Fitting a minibinder to a Pseudomonas DUF1795 protein

An isoleucine on one of the target's helices sits amid four side chains of the starting binder. Acidic residues flank it, while a strand bearing valine and arginine and a helix near the N-terminus complete the site. The target is a DUF1795 domain-containing protein from Pseudomonas, and the binder has 90 residues. All structures and binding effects here are computed, and none is measured.

Target: MRSSSIYDRLAQRRQTPEPAPEQPPQAPEAAPPCPAPAAGLLREGANGVTLAGLLVALPEAYGVRGIEVTLERNGRPLALGLKKRPAPEQLGLDQAMDSLLASLEKRHADLRIVRRAPRQLAGHPAQQVDYLYRDGQQARHGRVVGALLPLAGGPRQWLSLSTVLDPNPAELAEWLIDFDAMLDELRLA

Starting binder: GKRLDELTWEEKLRRLEEGLEEALEELSDVIERFEAEADSEVEVVVDVYERPNGILVARIKFTSDKEVLYIYVPLKKNGEPSFFFILAPR

Co-folded model of the target and the binder:
């Protein structure tokens, strides 16, 4: 199934912008984004969470287990999920991912795992899983990347990052390439 | 290893081809299943494009009477290829 025509296609390619999606009504214009992480956008502290420069004080009995961020690309919203929790010392990466996938299978009886592969996350071993399921009549493509990350002075964290999109190849492919690049740039503080 | 912006066009093409070969090998079960479920001949189209940030992407599109399978092979900024696939209804 190997194609030898790729050289012809590459040699003929000029740098051409991909067709832009239909532009929605304009959102508020912001200053050009800085690629460096903005301090204080979202930060978990001992007694609260800082969100967009606002300190949200949490009662002592509460801890943050997850964050969902809505991003915008070409006027279209995208969701990125992050979950974390302390991991038992004996927990292995395979076992943690198996448990996560079992939970997904409980939520989506028709779930199909289509790829499970190793990668790196913040310099640590991770696993990436792509899966398919249906939400009513809507097809969905999900990706989750999980890793066990050490924290100074505390237990390892089981951390997962996830996204779910309609399998529209033009939009999904561009997002998955950018999602992968974002994950490659992650660093522990 | 060299980063993407340090590669010549010839080096980029070679690495992209290597990525395609790896993708086809690693995704052989996905491709075989796609072909086995097709009631028609499977059409295969290869395309290559460059994103605005200079990342080259190879795409293989398998089309049947029922579904379309896309395999994407981006050559990442670290100079290494990666791959993923999208299965979409016809």
């Amino acid at each position: 199934m190997r194609s030898s025509s790729i050289y012809d296609r590459l040699a003929q390619r000029r740098q051409t912008p991909e067709p832009a999606p239909e532009q929605p009504p304009q959102a508020p214009e912001a200053a050009p984004p800085c690629p460096a992480p903005a301090a204080g956008l979202l930060r978990e502290g001992a007694n609260g969470v800082t969100l967009a420069g606002l300190l949200v004080a949490l009662p002592e009995a509460y801890g943050v287990r997850g964050i969902e961020v809505t991003l915008e690309r070409n006027g279209r919203p995208l969701a990125l999920g992050l979950k974390k929790r302390p991991a038992p010392e004996q927990l292995g990466l395979d076992q943690a991912m198996d448990s996560l996938l079992a939970s997904l299978e409980k939520r989506h009886a028709d779930l199909r795992i289509v790829r499970r592969a190793p990668r790196q996350l913040a310099g640590h071993p991770a696993q990436q899983v792509d899966y398919l399921y249906r939400d009513g009549q809507q097809a969905r493509h999900g990706r989750v990347v999980g890793a066990l990350l050490p924290l100074a002075g505390g237990p390892r964290q089981w951390l997962s990052l996830s996204t779910v999109l309609d399998p529209n190849p033009a939009e999904l492919a561009e997002w998955l390439i950018d999602f992968d690049a974002m994950l490659d740039e992650l660093r522990l503080a | 290893g060299k980063r993407l912006d340090e590669l010549t066009w010839e080096e980029k093409l070679r690495r992209l081809e290597e990525g395609l070969e790896e993708a086809l090998e690693e995704l052989s079960d996905v491709i075989e299943r796609f072909e086995a479920e097709a009631d028609s001949e499977v059409e295969v189209v290869v395309d290559v494009y460059e994103r605005p940030n200079g990342i080259l992407v190879a795409r293989i599109k398998f089309t049947s009477d029922k579904e379309v399978l896309y395999i994407y092979v981006p050559l990442k900024k670290n100079g290494e290829p990666s791959f993923f696939f999208i299965l979409a209804p016809r």

Each variant is built on the best design so far and compared with it.

Tyr49Leu would impair recognition of the target. True? Result: true, predicted binding is worse, and the edit is dropped. Tyr49, on the binder's first strand, hydrogen-bonds to target Glu174. Leucine has no hydroxyl to offer and finds no lasting contact, which may explain the cost. Binder Asp47 also loses its salt bridge to target Arg13.

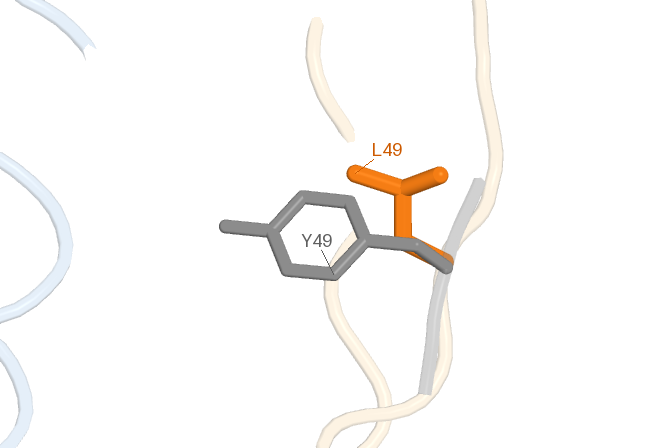
Tyr49Leu, with the old binder overlaid on the new pose, the old side chain gray and the new orange; target residues, blue in close-ups, are too distant to draw here. These views use one predicted model apiece and draw its polar contacts as dashes; the text counts only contacts that most of the models share.

How does Leu16Val + Thr63Ile + Asn78Ser + Phe85Pro rate as a modification? Result: beneficial in the prediction, and all four edits carry forward. In the binder's first helix, valine gives up Leu16's contact with target Leu10. Strand position 63 and loop position 78 stay off the interface, while proline on the fourth strand rests against target Val114 as phenylalanine did. Binder Glu26, Val30 and Arg33 gain contacts with target Arg115, Val114 and Arg112, respectively. A closer fit along that target strand may help, but no single edit can take the credit.

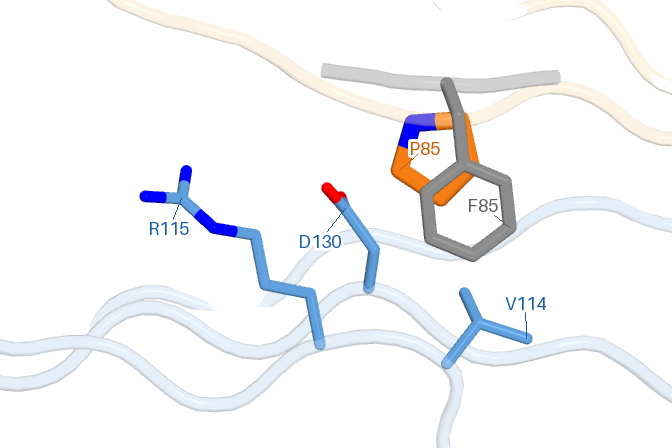
Phe85Pro with target Val114, Arg115 and Asp130.

Does Arg14Glu make the binder stick better? Result: yes, modelled binding improves, and the edit is kept. The binder's Arg14, in the first helix, has no stable contact, and glutamate only grazes the target's own Arg14. The binder shifts, bringing its Glu21 against target Tyr7 and its Leu24 against target Ile6 and Tyr7. Reversing the charge near an arginine-rich target helix plausibly lets the two helices settle together.

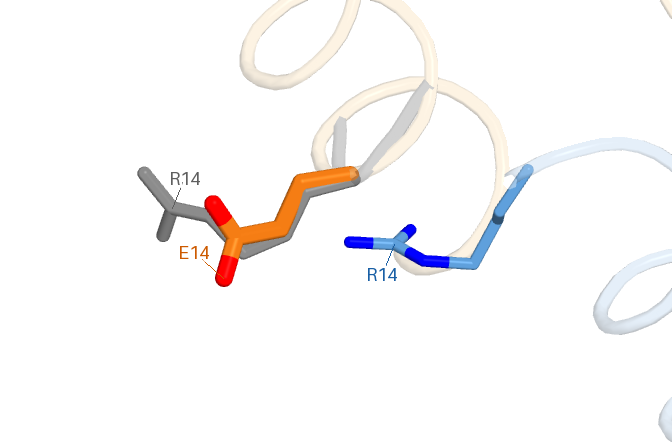
Arg14Glu with target Arg14, the old binder overlaid on the new pose.

Would you keep Tyr70Leu or drop it? Result: drop it, as predicted binding suffers. Both side chains reach target Pro169 from the third strand, but a flat aromatic ring may cover proline better. The binder moves, and its Leu13 and Val46 lose contacts with target Arg14, Ile6 and Arg9, although its Tyr49 regains the bond to target Glu174.

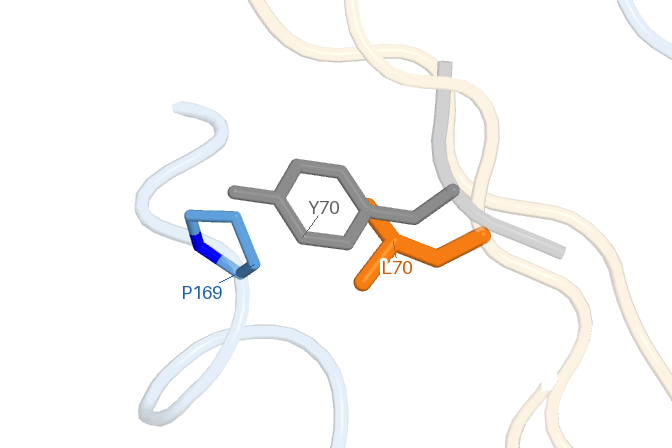
Tyr70Leu with target Pro169.

Is binding lower or higher after Glu17Met + Asp47Phe + Arg51Tyr + Val57Arg? Result: far lower in the model, so none is kept. Binder Glu17, in the first helix, loses its packing on target Leu10 and its salt bridge to target Arg14. On the first strand, Phe47 trades a salt bridge with target Arg13 for a faint touch of target Glu18. Binder Tyr51 meets target Pro24, whereas arginine paired with target Glu174 and Asp178 and lay against Ile177. The new Arg57 on the second strand does reach target Glu174 and Ile177, in a shifted pose. Losing so many charge pairs probably hurts, though the blame cannot be divided.

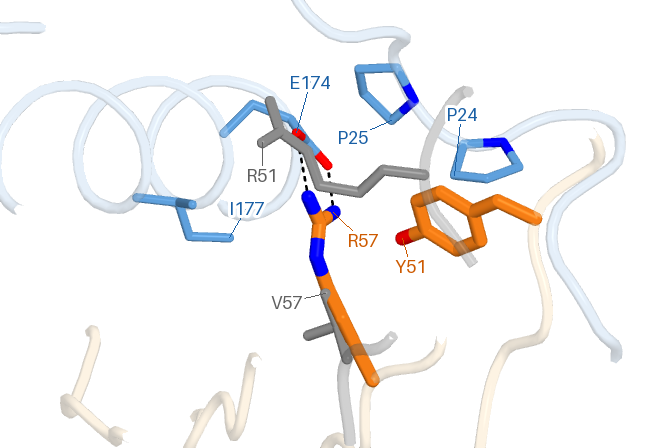
Arg51Tyr and Val57Arg with target Pro24, Pro25, Glu174 and Ile177, the old binder overlaid on the new pose.

Pro74Ala would impair recognition of the target. True? Result: true, computed binding weakens, and proline stays. Both residues touch target Ile177 from the third strand, but proline's ring may supply more nonpolar surface and a firmer backbone. Binder Ala88 loses contact with target Pro167, and the return of binder Tyr49's hydrogen bond does not rescue the variant.

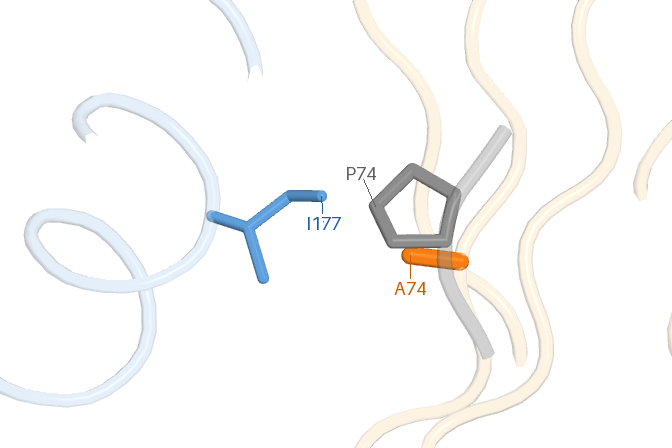
Pro74Ala with target Ile177.

How does Pro85Glu rate as a modification? Result: very harmful in the prediction, and it is discarded. Glutamate keeps proline's contacts with target Val114 and Arg115 and even adds a salt bridge to the latter. Yet binder Leu13, Glu21 and Leu24 lose contacts with the target's N-terminal region. Perhaps a charge beside the nonpolar valine is costly, or proline holds the fourth strand in a useful shape.

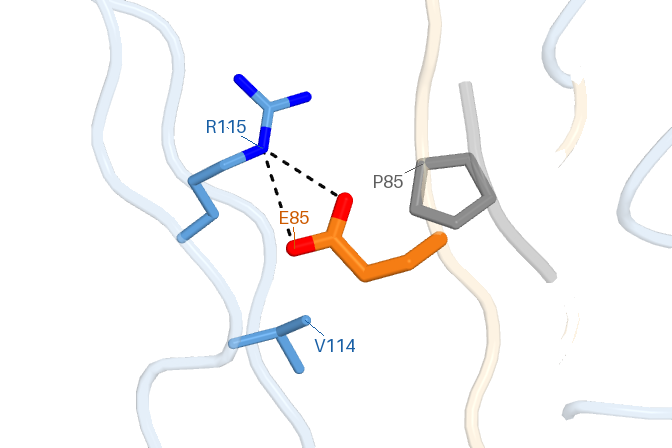
Pro85Glu with target Val114 and Arg115.

Does Ile55Ala make the binder stick better? Result: yes, predicted binding improves, and this becomes the best design so far. Ile55, on the second strand, only brushes target Ile177 by now, and alanine lets go of it. Binder Arg33 gains hydrogen bonds to the backbone of target Ile113 and Val114, and binder Tyr49 bonds to target Glu174, while contacts with target Arg9, Arg13 and Pro167 fade. Trimming the side chain may give the binder room to seat better.

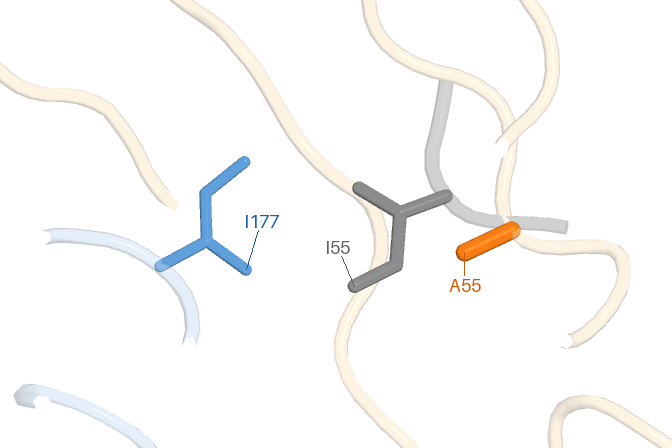
Ile55Ala with target Ile177.

Would you keep Trp9Tyr or drop it? Result: either way, since modelled binding holds level, and tryptophan remains. Neither ring engages the target consistently from the first helix. The pose shifts and binder Leu20 leaves target Leu10, with no evident cost.

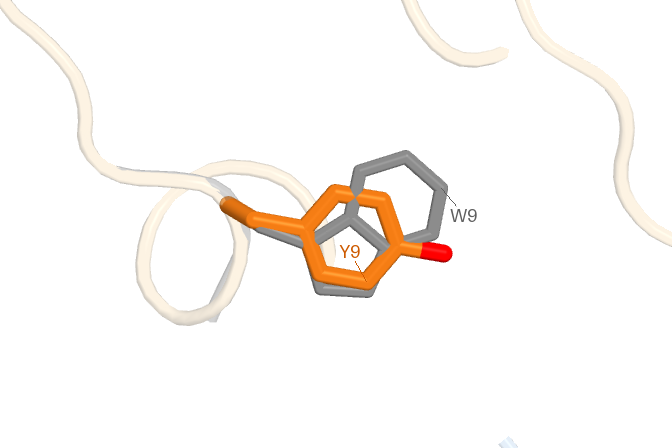
Trp9Tyr, with the old binder overlaid on the new pose and no target residue close enough to draw.

Is binding lower or higher after Glu26Asp? Result: neither, the prediction is essentially the same, and the edit is left behind. In the first helix, aspartate forms a salt bridge to target Arg115 that glutamate no longer holds. Binder Trp9 meets target Pro17, while binder Lys77 loses its salt bridge to target Glu185. These changes may cancel out.

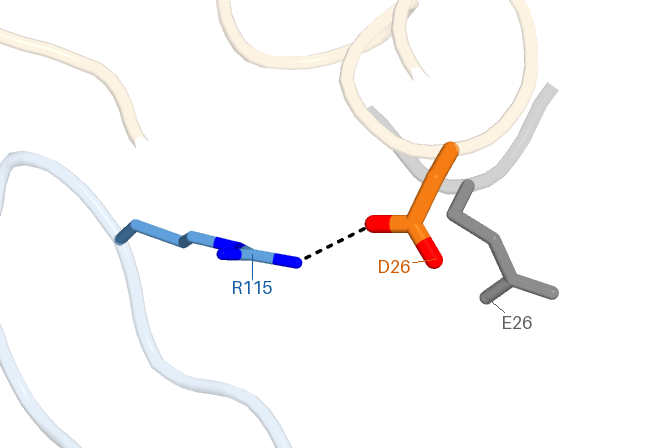
Glu26Asp with target Arg115.

Val45Glu would impair recognition of the target. True? Result: not true, predicted recognition stays steady, and valine is retained. Neither residue makes a lasting contact from the first strand, so the added charge apparently finds no partner. Binder Lys77 again parts from target Glu185.

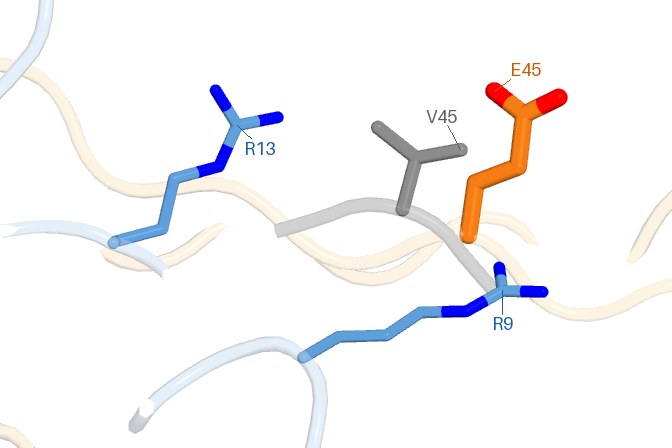
Val45Glu with target Arg9 and Arg13.

How does Asp39Gly rate as a modification? Result: neutral in the model, and it is not adopted. This binder loop position is off the interface before and after, which likely makes its charge dispensable. The salt bridge between binder Lys77 and target Glu185 lapses here too.

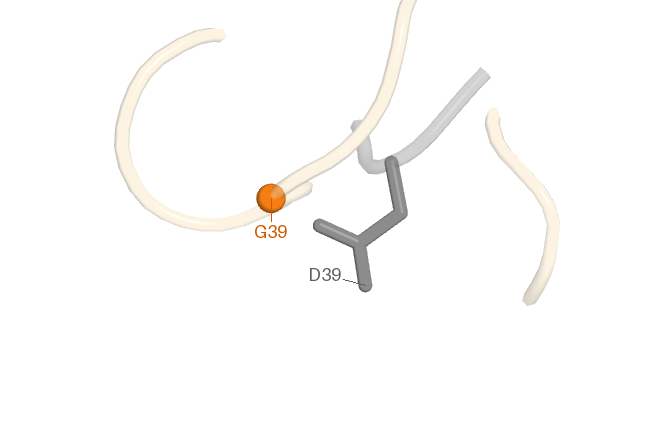
Asp39Gly, with no target residue close enough to draw.

Does Ser64Ala make the binder stick better? Result: no, computed binding stays roughly where it was, so serine stays. Neither loop residue holds the target. Binder Leu20, Leu24 and Glu37 lose contacts with target Leu10, Ile6 and Arg112, and the contacts do not explain why this costs so little.

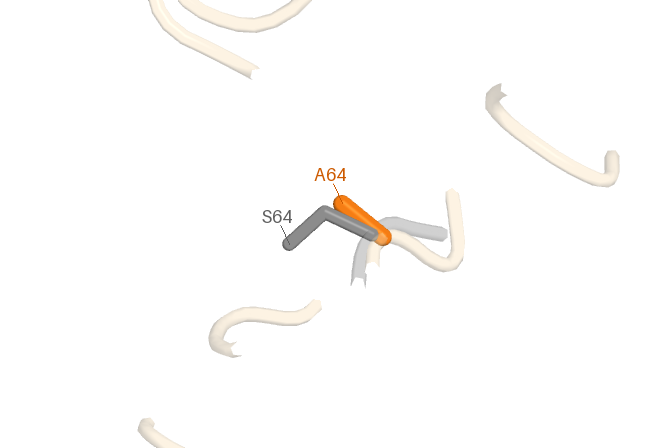
Ser64Ala, with no target residue within drawing range.

Would you keep Leu20Ile or drop it? Result: either way, as predicted binding hardly moves, and leucine remains. These similarly sized hydrophobic residues both meet target Leu10 from the first helix. Binder Val57 gains a contact with target Ile177, while binder Leu87 loses one with target Val114.

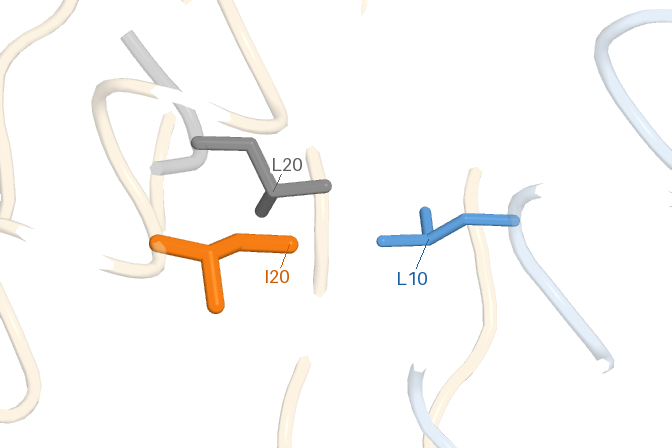
Leu20Ile with target Leu10.

Is binding lower or higher after Asp5Glu? Result: neither, by the prediction, and the edit is set aside. The swap keeps the charge in a binder loop that has no regular target contact at this position. Binder Lys77 once more releases target Glu185.

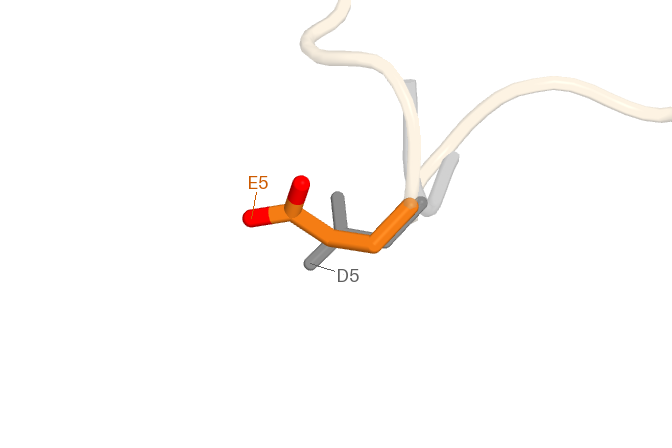
Asp5Glu, with the old binder overlaid on the new pose and no target residue close enough to draw.

Leu20Thr would impair recognition of the target. True? Result: not true, modelled recognition is about the same, and the design stays as it is. The smaller, more polar threonine loses target Leu10, and binder Val44 and Lys77 lose target Ile6 and Glu185. Since isoleucine is tolerated too, this helix position seems to contribute little.

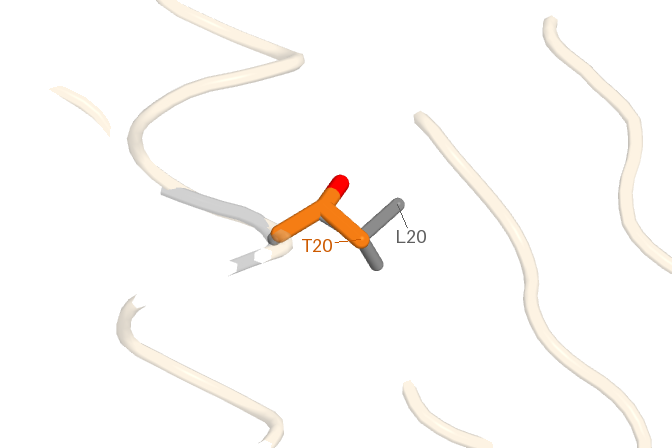
Leu20Thr, with the old binder overlaid on the new pose and no target residue near enough to draw.

The best design overall carries Arg14Glu + Leu16Val + Ile55Ala + Thr63Ile + Asn78Ser + Phe85Pro. Its predicted binding is far better than the start's, and its interface is modelled with confidence.

Final binder: GKRLDELTWEEKLERVEEGLEEALEELSDVIERFEAEADSEVEVVVDVYERPNGALVARIKFISDKEVLYIYVPLKKSGEPSFFPILAPR

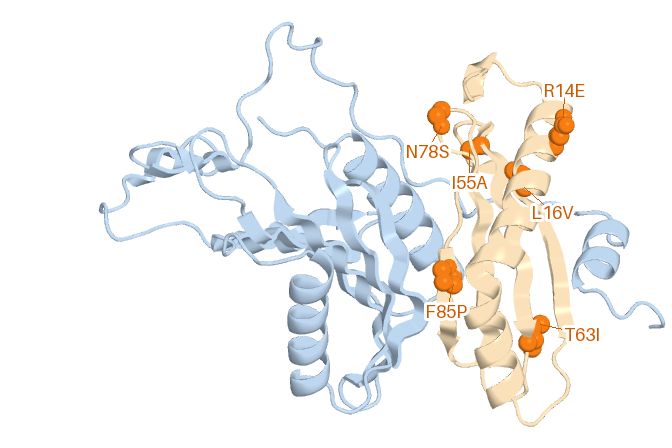
The final complex, with the target pale blue, the binder pale orange and side chains that differ from the start as orange spheres.

The predictions favor nonpolar cover over target Pro169, Leu172, Ala173, Leu176 and Ile177, supplied by binder Tyr70, Tyr72, Pro74, Phe84 and Ile86. Of these, only Tyr70 and Pro74 are tested, and both outperform smaller replacements, whereas nearby binder position 55 does better small. Binder Tyr49 and Arg51 offer a hydroxyl and a positive charge to the acidic edge at target Glu174 and Asp178, though arginine's role is never isolated.

Along the target strand, the models pair binder Pro85 and Leu87 with Val114, and binder Arg33 with the backbone. At the target's N-terminal helix, they place nonpolar side chains against Ile6 and Leu10 and prefer glutamate to arginine at binder position 14. They argue against glutamate at binder position 85 and against stripping several charge pairs at once. An extra salt bridge is no guarantee of better predicted binding, and the one from binder Lys77 repeatedly vanishes with little effect.